Researcher: The target is an HMA domain-containing protein from Bacteroidota: MKRAKLLIVFLLVTIAFSSNAQSKKLVKESFKVWGKCDMCQERIEDFSYEIEGVKFCRWNISTKIFNVKYDPKKTSTEKIQKAIASIGHDTELYSAKEEDYNNLHFCCKYERKK

The starting nanobody, numbered sequentially, is: QVQLVESGGGLVQAGGSLRLSCAASGSILSDYRWGWYRQAPGKQREVVATSGYRYYTLYADSVKGRFTISRDNDKNTVDLQMNNLKPEDTADYYCRARLRGEDDDRDEYWGQGTQVTVSS

Predicted starting complex, target first:
Amino acid sequence: MKRAKLLIVFLLVTIAFSSNAQSKKLVKESFKVWGKCDMCQERIEDFSYEIEGVKFCRWNISTKIFNVKYDPKKTSTEKIQKAIASIGHDTELYSAKEEDYNNLHFCCKYERKK
Amino acid sequence: QVQLVESGGGLVQAGGSLRLSCAASGSILSDYRWGWYRQAPGKQREVVATSGYRYYTLYADSVKGRFTISRDNDKNTVDLQMNNLKPEDTADYYCRARLRGEDDDRDEYWGQGTQVTVSS
């Protein structure tokens, strides 16, 4: 019921603005996230999609670069990096706690940020 | 078009167990990440558990050790085994499937939900 009412209201609003598309202004950012393998890729990406405001993300295994599009009204690069560090992956702004790093699967034991 | 149908909700006493199931109709690929989400009255929807494409399973801290997500790619199902249920687990539970996209995650599907009520 609530979703159906929201969809109807949203559709009516989108009809009124359809030519200009009421797209949210998303921020694109890139930063290094430390990790090792495709298990890390899945872990980093799947976790990051659950961060409120993240709309797209991709972590490159070879370059270690995390690309993200997010809603700046809901989150920020600092919040995203802190969240990723909280599951054991160092980022440019935050280092993971030793406990969280040590809890990673052995295949995910990347070389830590200095 | 993919449709997701949840089942297994109901009323259960605290300490009890329930198993939720989500079945997909239509074509769905092994590249989909699956998830269970819940929304309690007056609260925002929250993630309960997700199953990634191959390796990663995520659980909310409040359910770790009590809930287990499992998927069966042959049957196009994902289940949530809920043990040691507590009154705070009372919510509508939703299944979600999302395709890993190149630039956009527009390919996602939601079920209509199944209600779980845990009484003391």

Modeller: Every structure and change in binding here is computed, not measured.

Researcher: If we swap in p.Gly52Ile, is the binder predicted to hold the target any differently?

Modeller: Yes, it loses much of its hold. Gly52, in CDR2, just grazes the target's Glu42 and Asp46, and with isoleucine no reliable pose emerges. There is probably too little room for a branched side chain.

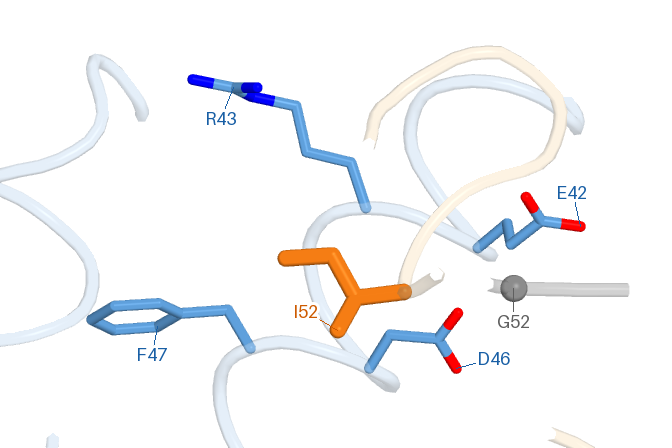
The p.Gly52Ile variant laid onto the earlier pose near Glu42, Arg43, Asp46 and Phe47, with the old residue gray, the new orange and the target's residues blue. Throughout, dashed lines are the polar contacts of just the one model drawn; the discussion ignores those that don't recur across predictions.

Researcher: What is the predicted verdict on p.Leu58Tyr with p.Arg98Val: tighter, looser or the same?

Modeller: Looser. Leu58 in CDR2 rests against the target's Phe47, and Arg98 in CDR3 against its Tyr49. Enlarging one and shortening the other leaves the pose uncertain, and either could be responsible.

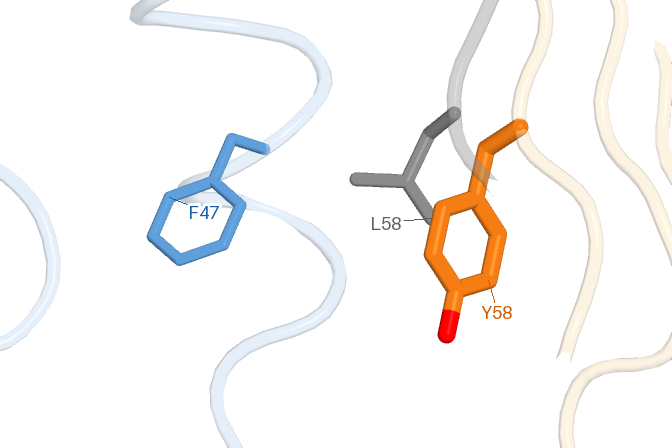
The p.Leu58Tyr substitution beside the target's Phe47.

Researcher: Could p.Asp105Gln give a tighter modelled hold?

Modeller: No, a looser one. Asp105 in CDR3 brushes the target's Lys55, whereas glutamine finds no lasting partner, and the binder's Tyr53 stops packing against the target's Glu42. Removing a negative charge near lysine may cost some attraction.

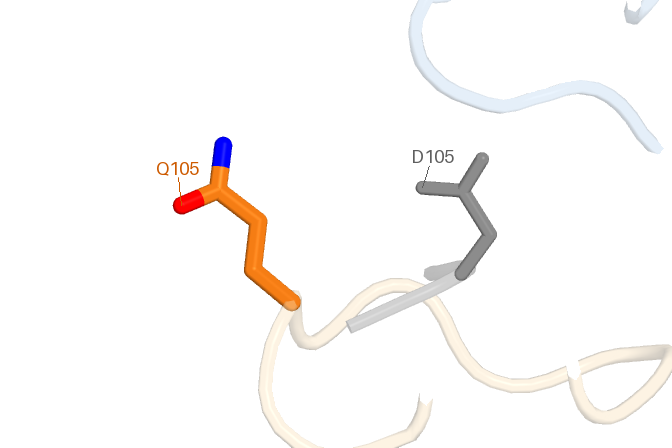
The p.Asp105Gln substitution, with the old binder laid onto the new pose and no target residue close enough to draw.

Researcher: If the binder carried p.Leu29Ile and p.Arg33Ile, would predicted binding get stronger?

Modeller: Yes, it would, and this becomes the working design. Both lie in CDR1. Position 29 makes no steady contact either way. Ile33 gives up arginine's salt bridge to the target's Asp46 but still packs against Asp46 and Tyr49. The binder's Arg100 now pairs with Asp46, and its Arg98 hydrogen-bonds to the target's Val54 backbone, while some packing elsewhere is lost. That rearrangement may help, but neither substitution can take the credit alone.

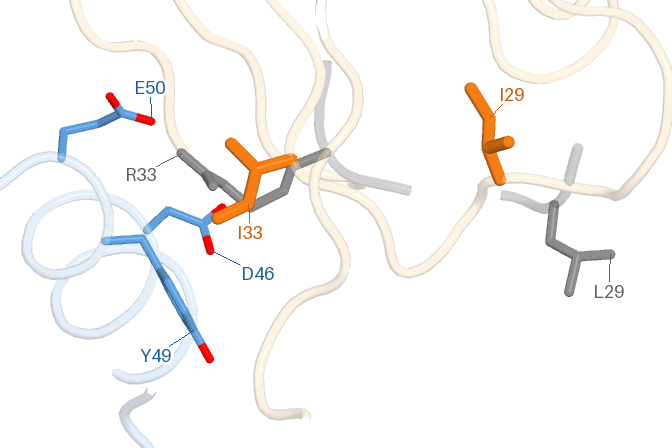
The p.Arg33Ile and p.Leu29Ile substitutions, shown with the target's Asp46, Tyr49 and Glu50.

Researcher: Does swapping in p.Asp103His change the predicted hold?

Modeller: Yes, it loses hold. Neither residue at this CDR3 position touches the target steadily, but the pose shifts. New contacts form, while the binder's Tyr55 leaves the target's Asp38 and its Tyr56 stops packing against Glu42, so the effect seems indirect.

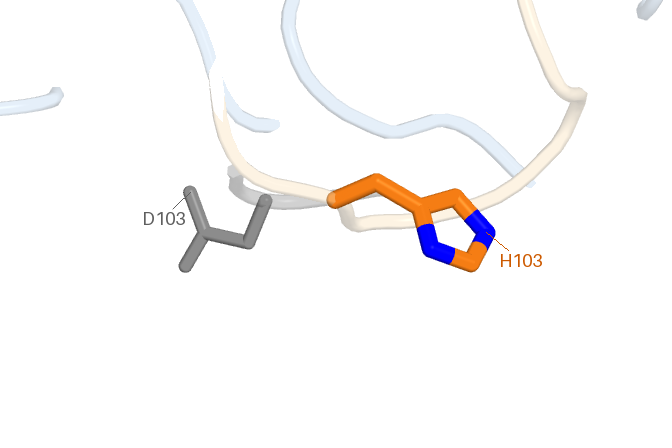
The p.Asp103His substitution, with the old binder laid onto the new pose and no target residue close enough to draw.

Researcher: And the predicted verdict on p.Asp103Phe?

Modeller: Looser. Phenylalanine makes no lasting contact either, so the contacts don't explain it. Both replacements trade a negative charge for a ring, which suggests aspartate suits the loop's shape or electrostatics.

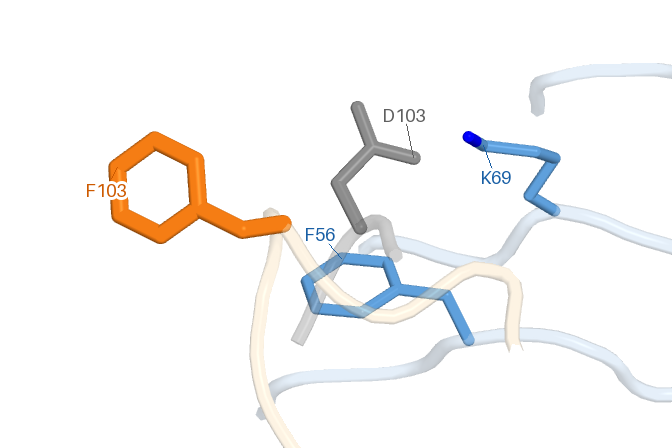
The p.Asp103Phe substitution, shown with the target's Phe56 and Lys69.

Researcher: Could p.Arg100Lys tighten the modelled hold?

Modeller: Yes, it does, and it joins the working design. Arg100 in CDR3 pairs with the target's Asp46 and lies against Tyr49. Lysine keeps both contacts, packs against Asp46 and adds a salt bridge to Glu45. Its compact charged tip may fit better between these neighbouring helix acids.

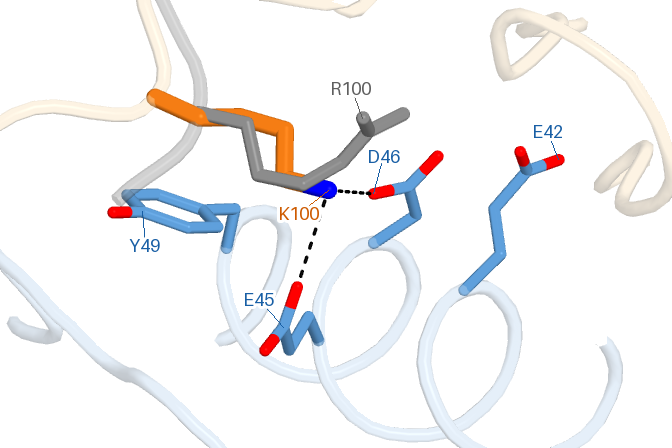
The p.Arg100Lys substitution among the target's Glu42, Glu45, Asp46 and Tyr49.

Researcher: With p.Gly101Arg, would binding be expected to strengthen?

Modeller: Yes, and we carry it forward. Like glycine, arginine only skims the target's Tyr49 and Phe56. The gains are elsewhere in CDR3: Lys100 packs against the target's Glu45, and Asp104 forms a salt bridge with its Lys69. Replacing a flexible glycine may help position the loop.

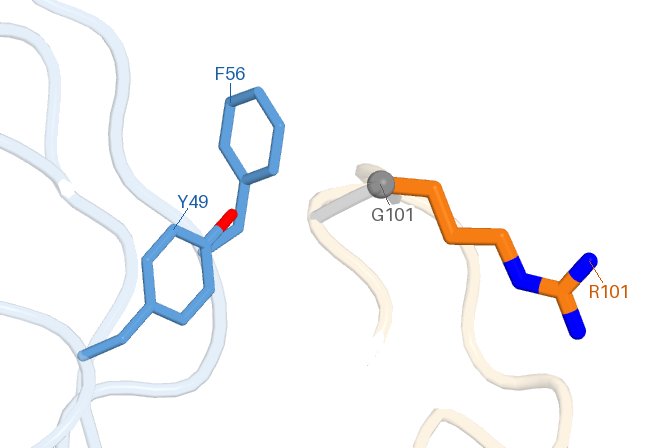
The p.Gly101Arg substitution near the target's Tyr49 and Phe56.

Researcher: If we swap in p.Tyr55Leu, is the predicted hold any different?

Modeller: Yes, it weakens. Tyr55 in CDR2 hydrogen-bonds to the target's Asp38 and packs against Asp38, Met39 and Glu42. Leucine keeps only the backbone hydrogen bond to Glu42, probably because it lacks the ring's reach and the hydroxyl.

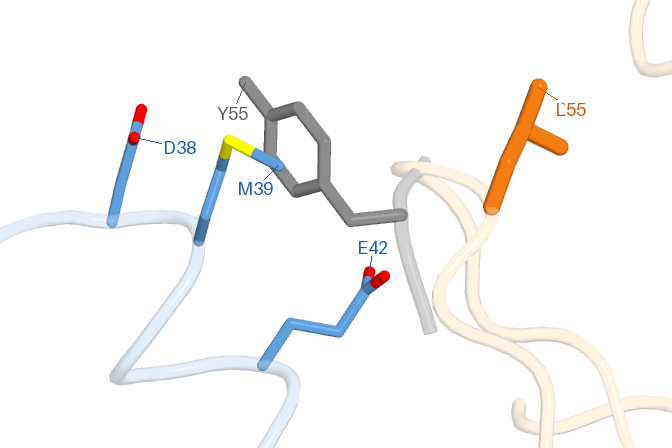
The p.Tyr55Leu substitution beside the target's Asp38, Met39 and Glu42.

Researcher: Is p.Gly52Gln predicted to be tighter, looser or the same?

Modeller: Much looser. Glycine's light touch on the target's Glu42 and Asp46 gives way to a complex with no dependable pose. Glutamine is polar, yet fails to settle just as isoleucine does, which points to size.

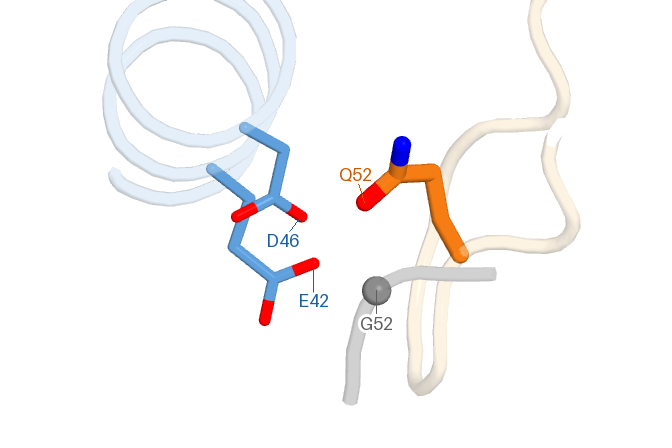
The p.Gly52Gln substitution near the target's Glu42 and Asp46.

Researcher: Could p.Gly52Ser give a tighter modelled hold?

Modeller: No, the hold stays similar, so glycine remains. Serine packs against the target's Glu42 and Asp46 and hydrogen-bonds to Asp46, while the binder's Tyr56 loses its packing on Glu42. A small side chain apparently fits, without a net gain.

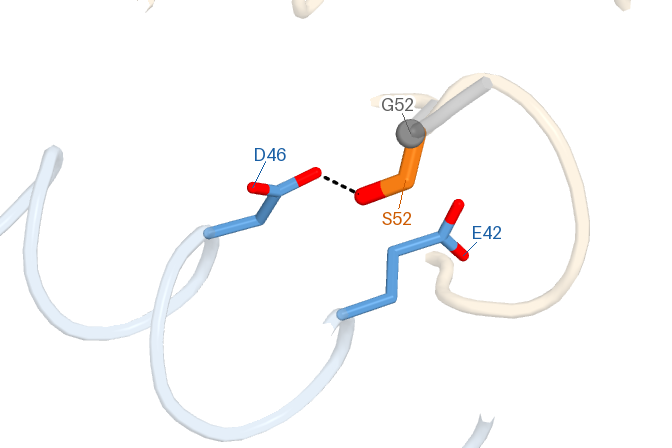
The p.Gly52Ser substitution beside the target's Glu42 and Asp46.

Researcher: Would p.Ile33Leu strengthen predicted binding?

Modeller: No, it would stay about the same, and we keep isoleucine. Leucine still touches the target's Asp46 but trades Tyr49 for Glu50. The target's Glu50 loses its bonds to the binder's Tyr37 and Arg96, and gains hydrogen bonds to Thr50 and Tyr56. These exchanges seem to balance.

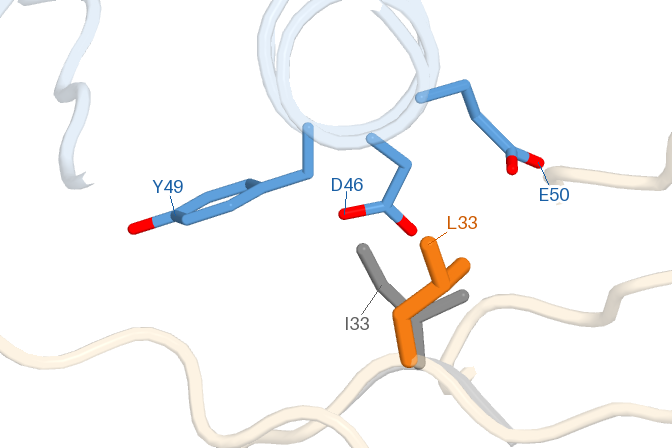
The p.Ile33Leu substitution with the target's Asp46, Tyr49 and Glu50.

Researcher: If we swap in p.Ile33Lys and p.Arg54His, does the predicted hold change?

Modeller: Yes, it drops sharply, and no convincing pose remains. Ile33 packs against the target's Asp46 and Tyr49, while Arg54 in CDR2 forms a salt bridge with its Asp38. Lysine puts charge at a packing site, and the shorter, mostly neutral histidine is a poor partner for aspartate. Their effects can't be separated.

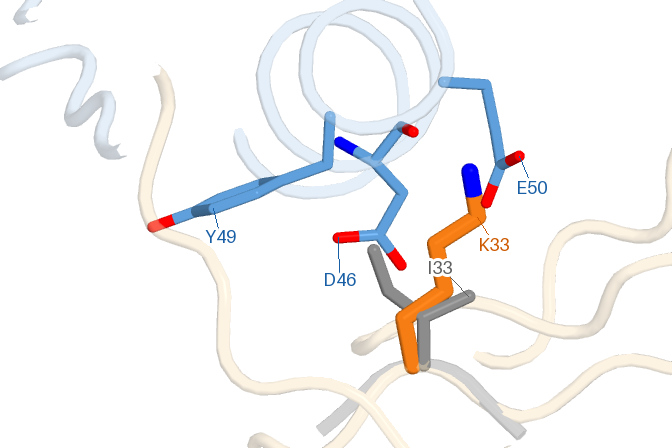
The variant containing p.Ile33Lys laid onto the earlier pose, near the target's Asp46, Tyr49 and Glu50.

Researcher: What is the predicted verdict on p.Arg101Asp with p.Asp107Asn?

Modeller: About the same, so neither is kept. Position 101 still only skims the target's Tyr49 and Phe56. In CDR3, Asn107 loses aspartate's salt bridge to the target's Lys55, and Asp104 loses its own to Lys69. These bridges appear dispensable here, as does positive charge at 101, though the substitutions could offset each other.

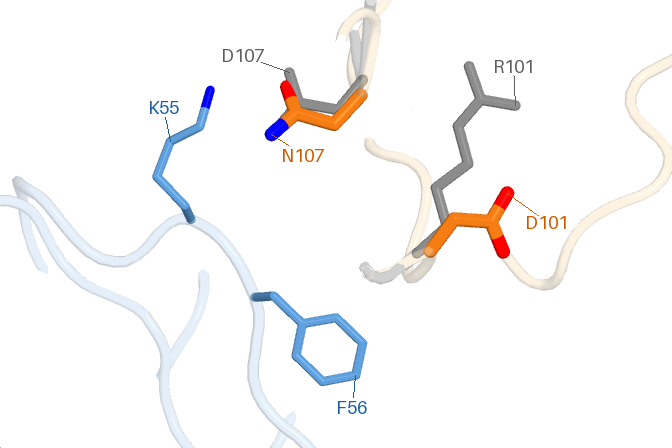
The p.Arg101Asp and p.Asp107Asn substitutions with the target's Lys55 and Phe56.

Researcher: Could p.Tyr53Thr give a tighter modelled hold?

Modeller: No, a far looser one. Tyr53 in CDR2 hardly touches the target's Glu42 and Asp46, and threonine gains hydrogen bonds to both. However, the binder's Tyr55 leaves the target's Asp38, and its Tyr56 stops packing against Asp46. Tyr53 may support the loop shape that places those neighbours.

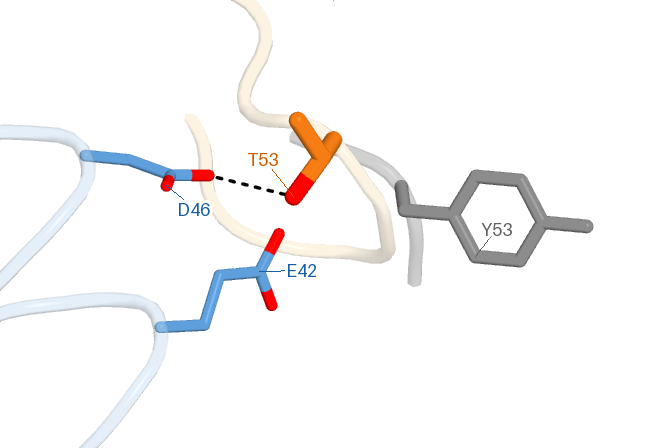
The p.Tyr53Thr substitution beside the target's Glu42 and Asp46.

Researcher: If the binder carried p.Lys100Arg, would predicted binding get stronger?

Modeller: No, it would weaken, so lysine stays. Arginine keeps the salt bridges to the target's Glu45 and Asp46 but loses the packing on Glu45, and the binder's Asp104 parts from the target's Lys69. Fit appears to matter here beyond charge.

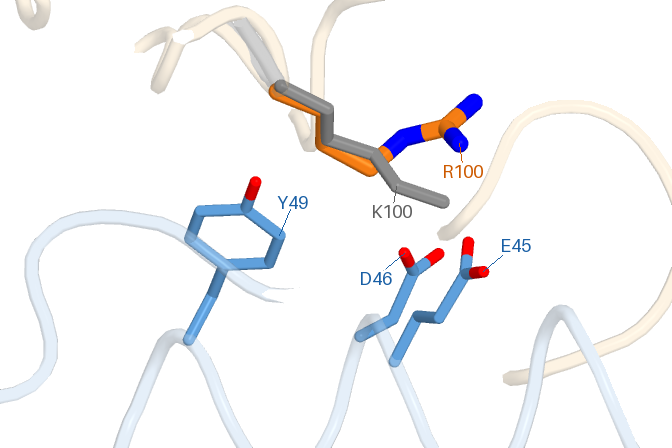
The p.Lys100Arg substitution with the target's Glu45, Asp46 and Tyr49.

Researcher: Which design comes out best overall?

Modeller: The one carrying p.Leu29Ile, p.Arg33Ile, p.Arg100Lys and p.Gly101Arg. It is predicted to bind far better than the start, with a confidently modelled interface: QVQLVESGGGLVQAGGSLRLSCAASGSIISDYIWGWYRQAPGKQREVVATSGYRYYTLYADSVKGRFTISRDNDKNTVDLQMNNLKPEDTADYYCRARLKREDDDRDEYWGQGTQVTVSS

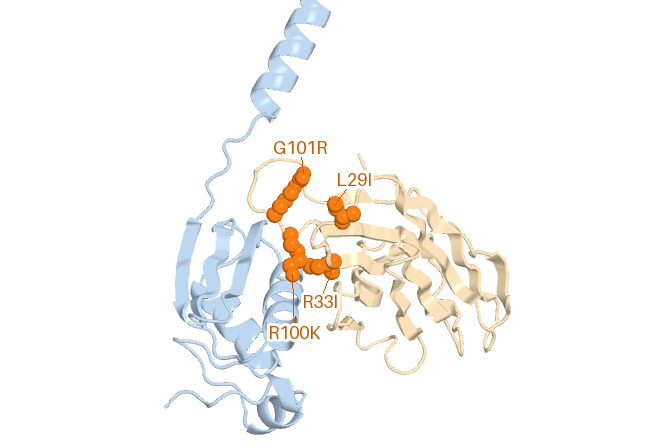
The whole final complex, with the target pale blue, the binder pale orange and side chains that differ from the start as orange spheres.

Researcher: What does this target want from a binder?

Modeller: The predictions favor positive charges and tyrosines along its acidic helical face. The binder's Arg54 and Tyr55 engage the target's Asp38, and Tyr56 lies across Glu42, Arg43, Asp46 and Phe47. Framework Tyr37 and CDR3's Arg96 meet the target's Glu50. Lysine suits binder position 100, bridging the target's Glu45 and Asp46, while isoleucine or leucine suits 33, and Arg98 rests against the target's Tyr49.

The target's strand lysines, Lys28, Lys69 and Lys55, meet the binder's Glu102, Asp104 and Asp107, although the last two pairings seem less critical. The predictions also favor keeping the binder's Tyr53, Asp103 and Asp105, and possibly a non-glycine residue at 101, despite their limited contact.

They disfavor bulk beyond serine at binder position 52, leucine at 55, rings at 103, and new hydrogen bonds that come at the cost of the CDR2 tyrosines' contacts.